# A minibinder against a colicin E3-like ribonuclease domain

The target is a colicin E3-like ribonuclease domain-containing protein from Carbonactinospora thermoautotrophica, and the sequence used may represent a single domain.

Target sequence: MVAFGQKGDQARPKRKPKKPQQERVWNCSPGESDVWQDLKPYKRGWKTDGRGNFYQWDYRHNDIEMWEKRGSRLYHVGSVDPENGDLYKGPKHKPMRLPW

Starting binder, 76 residues: QEDPEEFVRRHMTPEEAELLRTAGAEDMVAQMFVDYKYGEISREDLLRFLERQGKAEQAEAIVALIERLAAIARRQ

Structure prediction before any mutation:
């Protein structure tokens, strides 16, 4: 659950430079985020955009974690700004099996 | 099964509803409930989240509500 960065590409973020990124904690709840609220409910509290991407709320940083489904796994794309929807931080979590 | 928003509203007491209204937390409780129910967030992280949201005074009561809703959900 972390972090902030630049706008991402379509469904596959470009690898960002290895510069230090500031840890950011947003002052935002799920109910206050139009970005989060506009996503479609899916399963087990996850949300989706209908394009193969799946999202969880990150309570540590109050941002949105974006994952891409590839077969039977989710691959971490990065963190989404809850206020404007920018993919502002790149991937940092290992792929995981579908939680559903 | 049941929509989390509907589940929360159906099982919430009038006192708990007033708690959420007073705390300004109505819009977040369903998401917190479902994430807690499925093990995506811990009790302690919920408390920390609510404290950072300016709801420290109500945080324990809100988490107690979430724990109670999760217990009901497990019985169904």
């Amino acid at each position: 659950m972390v972090a902030f960065g630049q706008k991402g590409d379509q469904a596959r973020p470009k690898r960002k430079p290895k510069k230090p990124q500031q840890e950011r904690v947003w002052n935002c709840s799920p109910g206050e985020s139009d970005v989060w609220q506009d996503l479609k409910p899916y399963k087990r509290g996850w949300k989706t955009d209908g394009r193969g991407n799946f999202y969880q709320w990150d309570y540590r940083h109050n941002d949105i974690e974006m994952w891409e489904k590839r077969g039977s796994r989710l691959y971490h794309v990065g963190s989404v700004d809850p206020e404007n929807g920018d993919l502002y931080k790149g991937p940092k979590h290992k792929p995981m099996r579908l939680p559903w | 099964q049941e929509d989390p928003e509907e589940f929360v509203r159906r099982h919430m007491t009038p006192e708990e509803a007033e708690l959420l209204r007073t705390a300004g937390a109505e819009d977040m409780v369903a998401q917190m409930f479902v994430d807690y129910k499925y093990g995506e967030i811990s009790r302690e992280d919920l408390l920390r989240f609510l404290e950072r949201q300016g709801k420290a005074e109500q945080a324990e009561a809100i988490v107690a509500l979430i724990e109670r809703l999760a217990a009901i959900a497990r019985r169904q």

The target site combines a stretch around Cys28, Ser29 and Pro30, a loop carrying Arg44 and Gly45, and another carrying Tyr59 and Arg60. The binder meets it with helices 3 and 4 and adjoining loops. All structures and binding effects described here are computed, not measured.

## The surface facing target Gly45 and Tyr59

Step 1 changes binder valine 34 to glutamate. The valine, in helix 3, rests against target Gly45. Taken alone, this variant is predicted to bind far less tightly than the running best, here the starting design. No reliable complex emerges. Glycine lets a partner approach the backbone closely, probably leaving little room for a long, charged side chain.

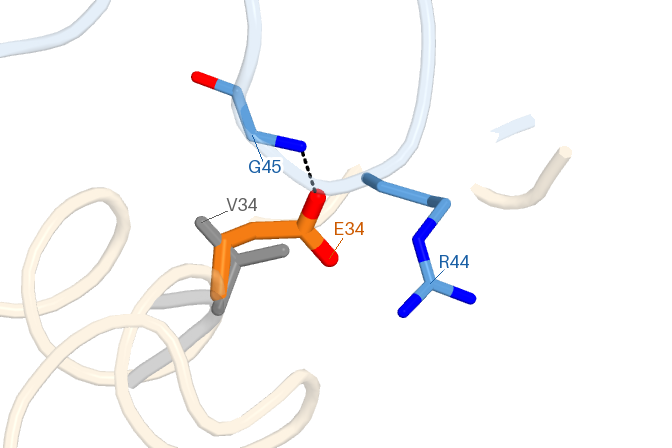
Binder valine 34 to glutamate near target Arg44 and Gly45, with the old side chain gray, the new one orange and target residues blue. Dashes in these pictures mark polar contacts in a single prediction; the discussion ignores those that don't recur across predictions.

Step 2 changes binder glutamate 40 to aspartate and arginine 52 to alanine. Glu40, in a loop, hydrogen-bonds to target Gln56, while Arg52, in helix 4, bonds to the backbone of target Tyr59 and Arg60. The takeaway for this pair is that predicted binding deteriorates. The binder's placement becomes uncertain. Aspartate has less reach and alanine has no side-chain donor, so either could be responsible.

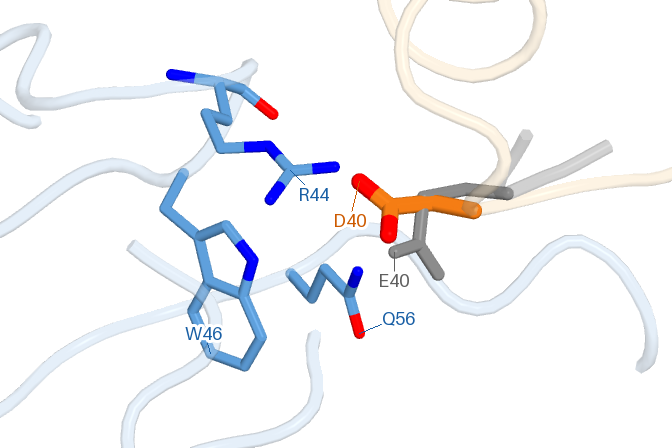
Binder glutamate 40 to aspartate, near target Arg44, Trp46 and Gln56.

Step 3 changes binder isoleucine 41 to alanine and aspartate 45 to glutamate. Ile41, in a loop, touches target Tyr59, and Asp45, in helix 4, has no persistent partner. Judged against the running best, the pair confers improved predicted binding, and both substitutions are carried forward.

Ala41 still touches Tyr59, while Glu45 makes no lasting contact. Binder Leu46 now meets Tyr59, and binder Asp27 gains a backbone-to-backbone hydrogen bond with target Gly31, although it also nears the like charge of target Glu32. The binder may settle more closely around the tyrosine, but neither substitution can be credited separately.

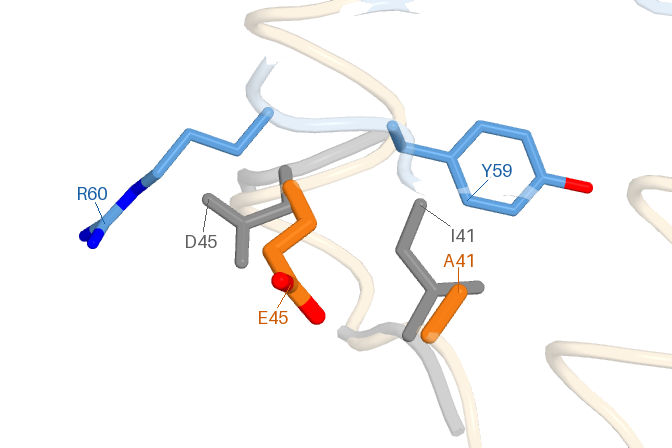
Binder isoleucine 41 to alanine and aspartate 45 to glutamate, near target Tyr59 and Arg60.

Step 4 changes binder valine 34 to glutamate on this new background, where the valine still lies against target Gly45. The variant performs far worse than the running best in the prediction. Again no dependable binding mode appears, suggesting that the mismatch is local to this position.

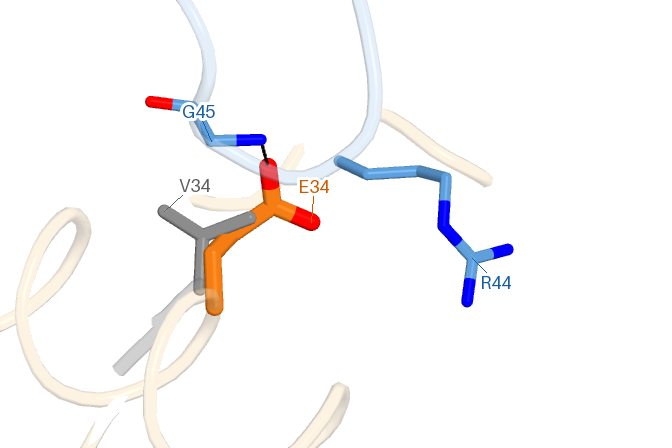
Binder valine 34 to glutamate, beside target Arg44 and Gly45.

Step 5 changes binder aspartate 35 to glycine. The aspartate, in helix 3, both hydrogen-bonds to target Tyr59 and lies against it. Predicted binding with glycine worsens sharply, and the complex is poorly defined. Removing the side chain forfeits both interactions, and glycine's flexibility may also loosen the helix.

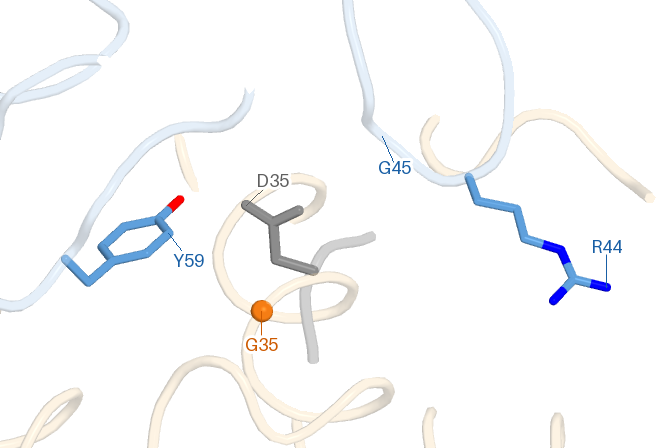
Binder aspartate 35 to glycine, near target Arg44, Gly45 and Tyr59.

Step 6 changes binder valine 34, the contact with target Gly45, to asparagine. Under this substitution, computed binding is much worse, with no trustworthy placement. Asparagine is neutral and fairly small, so charge and length cannot be the whole problem at this position. A nonpolar surface probably matters.

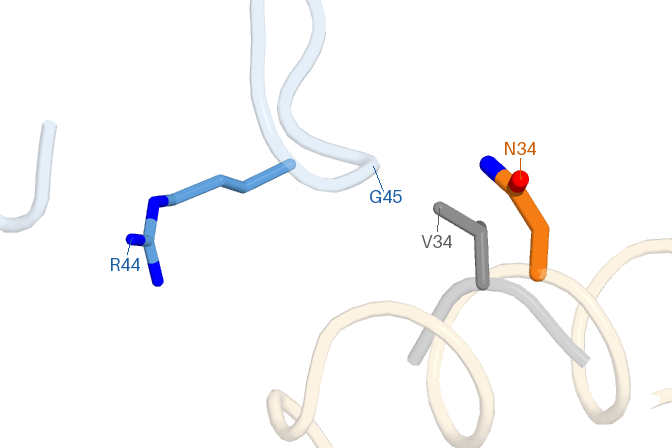
Binder valine 34 to asparagine, beside target Arg44 and Gly45.

## Contacts around target Cys28, Ser29 and Pro30

Step 7 changes binder methionine 28 to leucine and glutamine 53 to isoleucine. Met28, in a loop, touches target Ser29, and Gln53, in helix 4, hydrogen-bonds to the backbone of target Cys28. Taken together, these substitutions are expected to leave the binder far weaker than the running best. The model finds no convincing complex. Both replace flexible, unbranched side chains with branched ones that may fit poorly, though their effects cannot be separated.

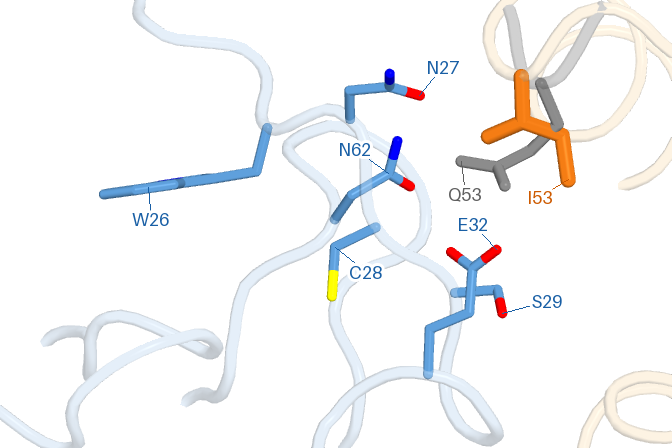
Binder glutamine 53 to isoleucine, laid onto the earlier design's pose near target Cys28, Ser29 and Asn62.

Step 8 changes binder phenylalanine 49 to tyrosine. This helix 4 ring sits against target Ser29, Tyr59 and Asn62. The takeaway for tyrosine is that modelled binding deteriorates severely. Its docking is unresolved. The only addition is a hydroxyl, which suggests that the ring occupies a closely fitted space with no room or partner for that group.

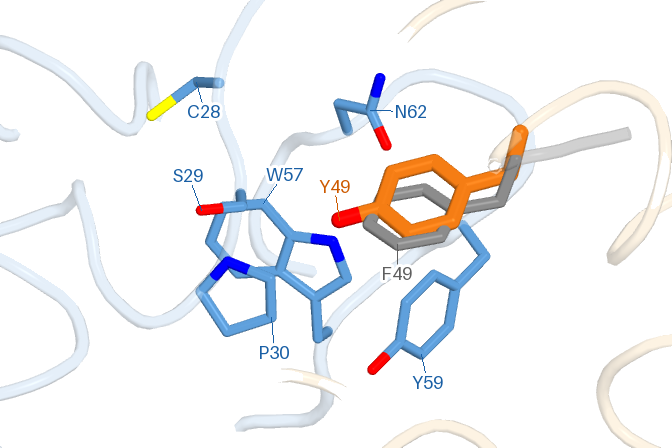
Binder phenylalanine 49 to tyrosine, among target Ser29, Pro30, Tyr59 and Asn62.

Step 9 changes binder glutamine 31 to lysine and valine 34 to leucine, both in helix 3. Gln31 lies against target Pro30 and Trp36, hydrogen-bonds to Trp36 and the Gly45 backbone, and bonds through its own backbone to Tyr59. Val34 touches target Gly45. Judged against the running best, the pair confers greatly diminished predicted binding, and no clear arrangement survives. Lysine cannot both donate and accept hydrogen bonds as an amide does, and leucine may crowd the glycine. Either or both could explain the loss.

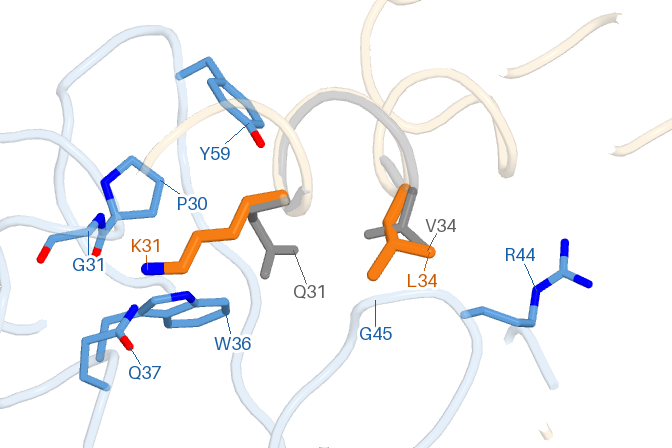
Binder glutamine 31 to lysine and valine 34 to leucine, laid onto the earlier design's pose near target Pro30, Trp36, Gly45 and Tyr59.

Step 10 changes binder glutamine 53, which bonds to the backbone of target Cys28, to methionine. In the prediction, this variant performs far better than the running best and replaces it.

Met53 gives up the hydrogen bond and instead lies against target Cys28 and Ser29. Binder Asp27 also loses its backbone bond to target Gly31. Nonpolar contact apparently outweighs these losses, perhaps because an exposed hydrogen bond competes with water. Methionine keeps glutamine's unbranched reach, which the isoleucine of step 7 lacks.

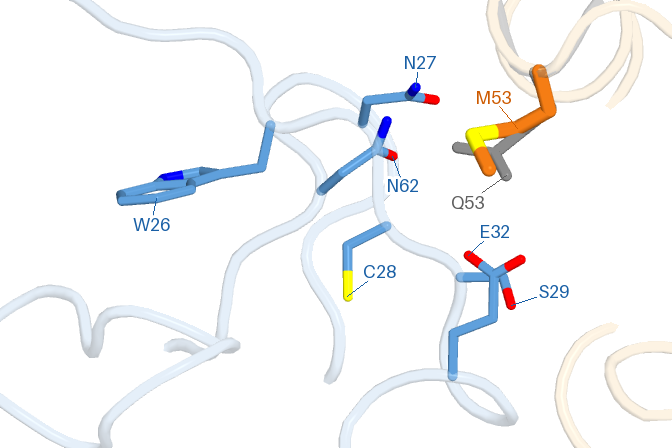
Binder glutamine 53 to methionine, near target Cys28, Ser29 and Asn62.

## The target's Gly45, Ser29 and Arg60 patches

Step 11 changes binder valine 34, still against target Gly45, to aspartate. Predicted binding with aspartate worsens greatly. Asp34 keeps the contact and even hydrogen-bonds to the Gly45 backbone, so the contacts alone do not explain the result. Stripping water from a carboxylate may cost more than the bond returns, consistent with the other polar replacements here.

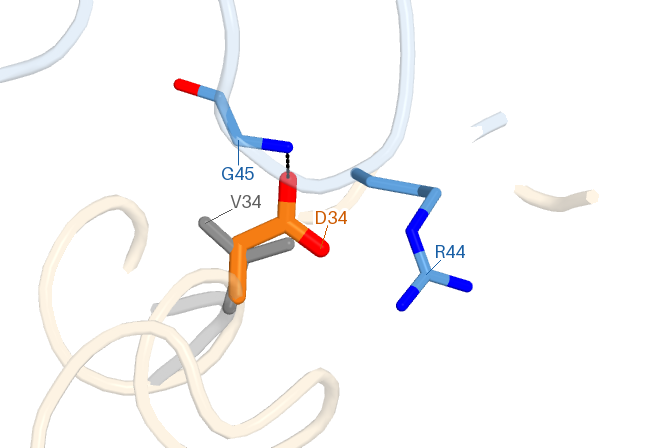
Binder valine 34 to aspartate, beside target Arg44 and Gly45.

Step 12 changes binder phenylalanine 49 to isoleucine, replacing the ring that touches target Ser29, Tyr59 and Asn62. Under this substitution, expected binding is far worse, and the binder has no well-supported position. Isoleucine is nonpolar but smaller and branched. Together with the tyrosine result, this points to a need for phenylalanine's particular shape and nonpolar edge.

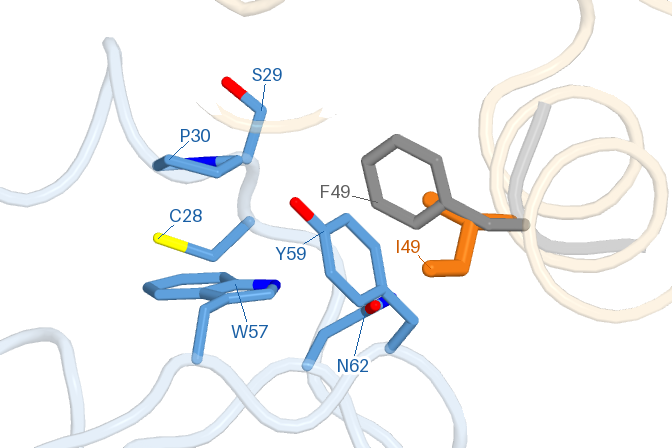
Binder phenylalanine 49 to isoleucine, laid onto the earlier design's pose among target Ser29, Tyr59 and Asn62.

Step 13 changes binder methionine 28 to serine and arginine 52 to aspartate. Met28 touches target Ser29. Arg52 bonds to the backbone of target Tyr59 and Arg60, and now also lies along Arg60. Taken together, the substitutions give a variant predicted to bind much less tightly than the running best.

Ser28 forms hydrogen bonds to target Ser29 and the Gly31 backbone, while Asp52 has no stable contact. Losing arginine's reach and donors is a plausible cause, as in step 2, but losing the methionine surface may also contribute.

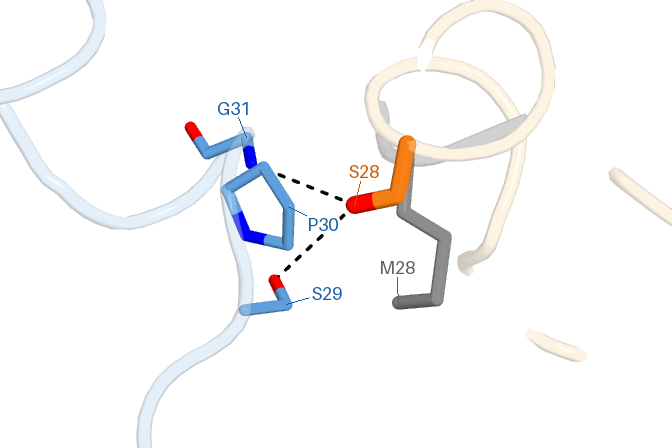
Binder methionine 28 to serine, near target Ser29, Pro30 and Gly31.

## Charged and polar contacts

Step 14 changes binder glutamate 45 back to aspartate. In the current running best, Glu45 forms a salt bridge with target Arg60. The takeaway for aspartate is that predicted binding deteriorates steeply, leaving the complex uncertain. The charge is unchanged, so the shorter side chain probably cannot reach the arginine well.

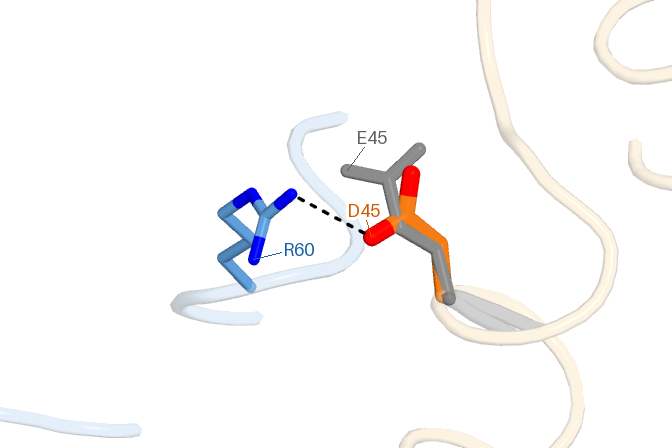
Binder glutamate 45 to aspartate, near target Arg60.

Step 15 changes binder aspartate 27 to histidine. This loop residue touches target Gly31 and sits near the negative charge of target Glu32. Judged against the running best, histidine confers diminished predicted binding. His27 keeps the Gly31 contact, restores the backbone bond to it and removes the like-charge pairing. These seemingly favorable changes do not explain the decline.

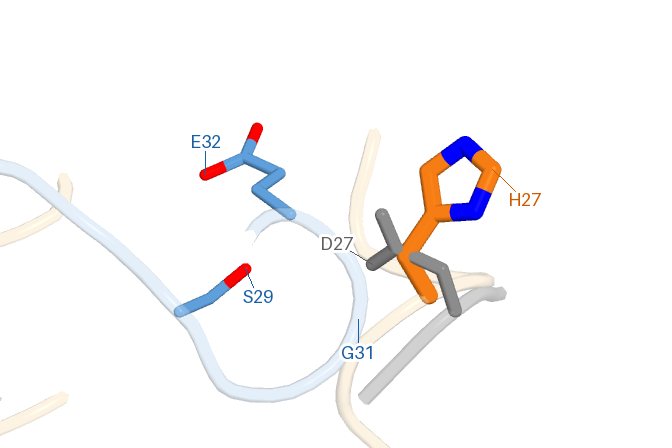
Binder aspartate 27 to histidine, near target Ser29, Gly31 and Glu32.

Step 16 changes binder glutamate 45, the salt-bridge partner of target Arg60, to glutamine. The variant performs far worse than the running best in the model, and no credible complex forms. Glutamine keeps the length without the charge, whereas aspartate keeps the charge without the length. The position appears to need both.

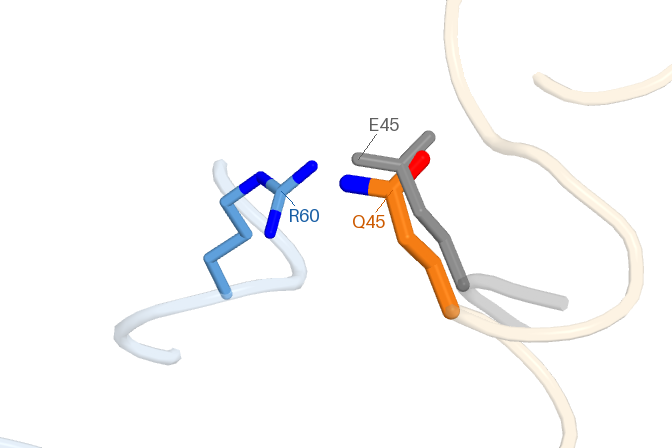
Binder glutamate 45 to glutamine, near target Arg60.

Step 17 changes binder glutamine 31 to arginine. Here Gln31 lies against target Pro30 and Trp36, bonds to the Gly45 backbone, and bonds through its own backbone to Tyr59. Predicted binding with arginine worsens drastically, and its orientation cannot be established. Like the lysine of step 9, arginine is longer and positively charged, and probably suits this confined spot less well than a neutral amide.

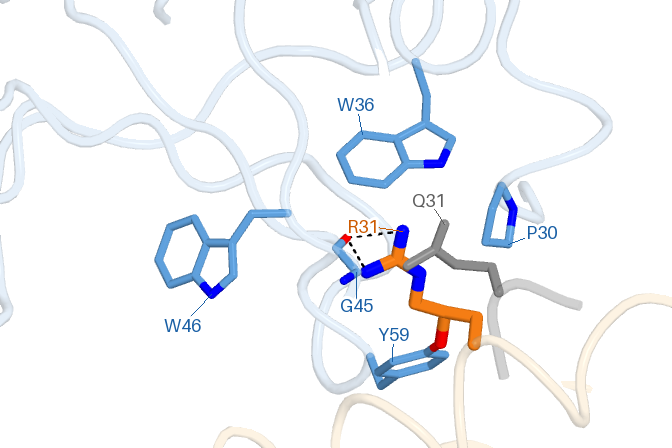
Binder glutamine 31 to arginine, among target Pro30, Trp36, Gly45 and Tyr59.

## The resulting complex

The best design overall comes from step 10 and carries isoleucine 41 to alanine, aspartate 45 to glutamate and glutamine 53 to methionine. It is predicted to bind far better than the starting design, with a confidently modelled interface.

Final binder: QEDPEEFVRRHMTPEEAELLRTAGAEDMVAQMFVDYKYGEASREELLRFLERMGKAEQAEAIVALIERLAAIARRQ

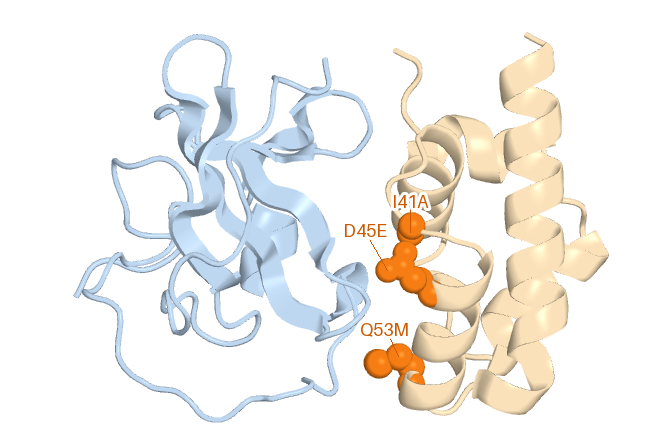
The whole final complex, with the target pale blue, the binder pale orange and the side chains that differ from the start as orange spheres.

## What the target asks of a binder

The predictions favor a binder that surrounds target Tyr59, using Gln31, Met32, Asp35, Ala41, Leu46 and Phe49. Among the variants tried, binder position 31 does best with a neutral amide, position 35 with its hydrogen-bonding aspartate and position 49 with an unsubstituted aromatic ring. They also favor compact, nonpolar Val34 against target Gly45 and flexible Met53 against target Cys28 and Ser29. Binder Glu45 offers the length and charge to pair with target Arg60.

Binder Met28, Glu40 and Arg52 seem worth keeping, although they, like Ala41, are tested only in pairs. Asp27 is preferred to histidine despite the nearby like charge.

The predictions disfavor polar residues at binder position 34, long positive side chains at 31, glycine at 35, a hydroxyl or a smaller branched side chain at 49, and a shorter or neutral residue at 45. An added hydrogen bond does not by itself signal better predicted binding at this site.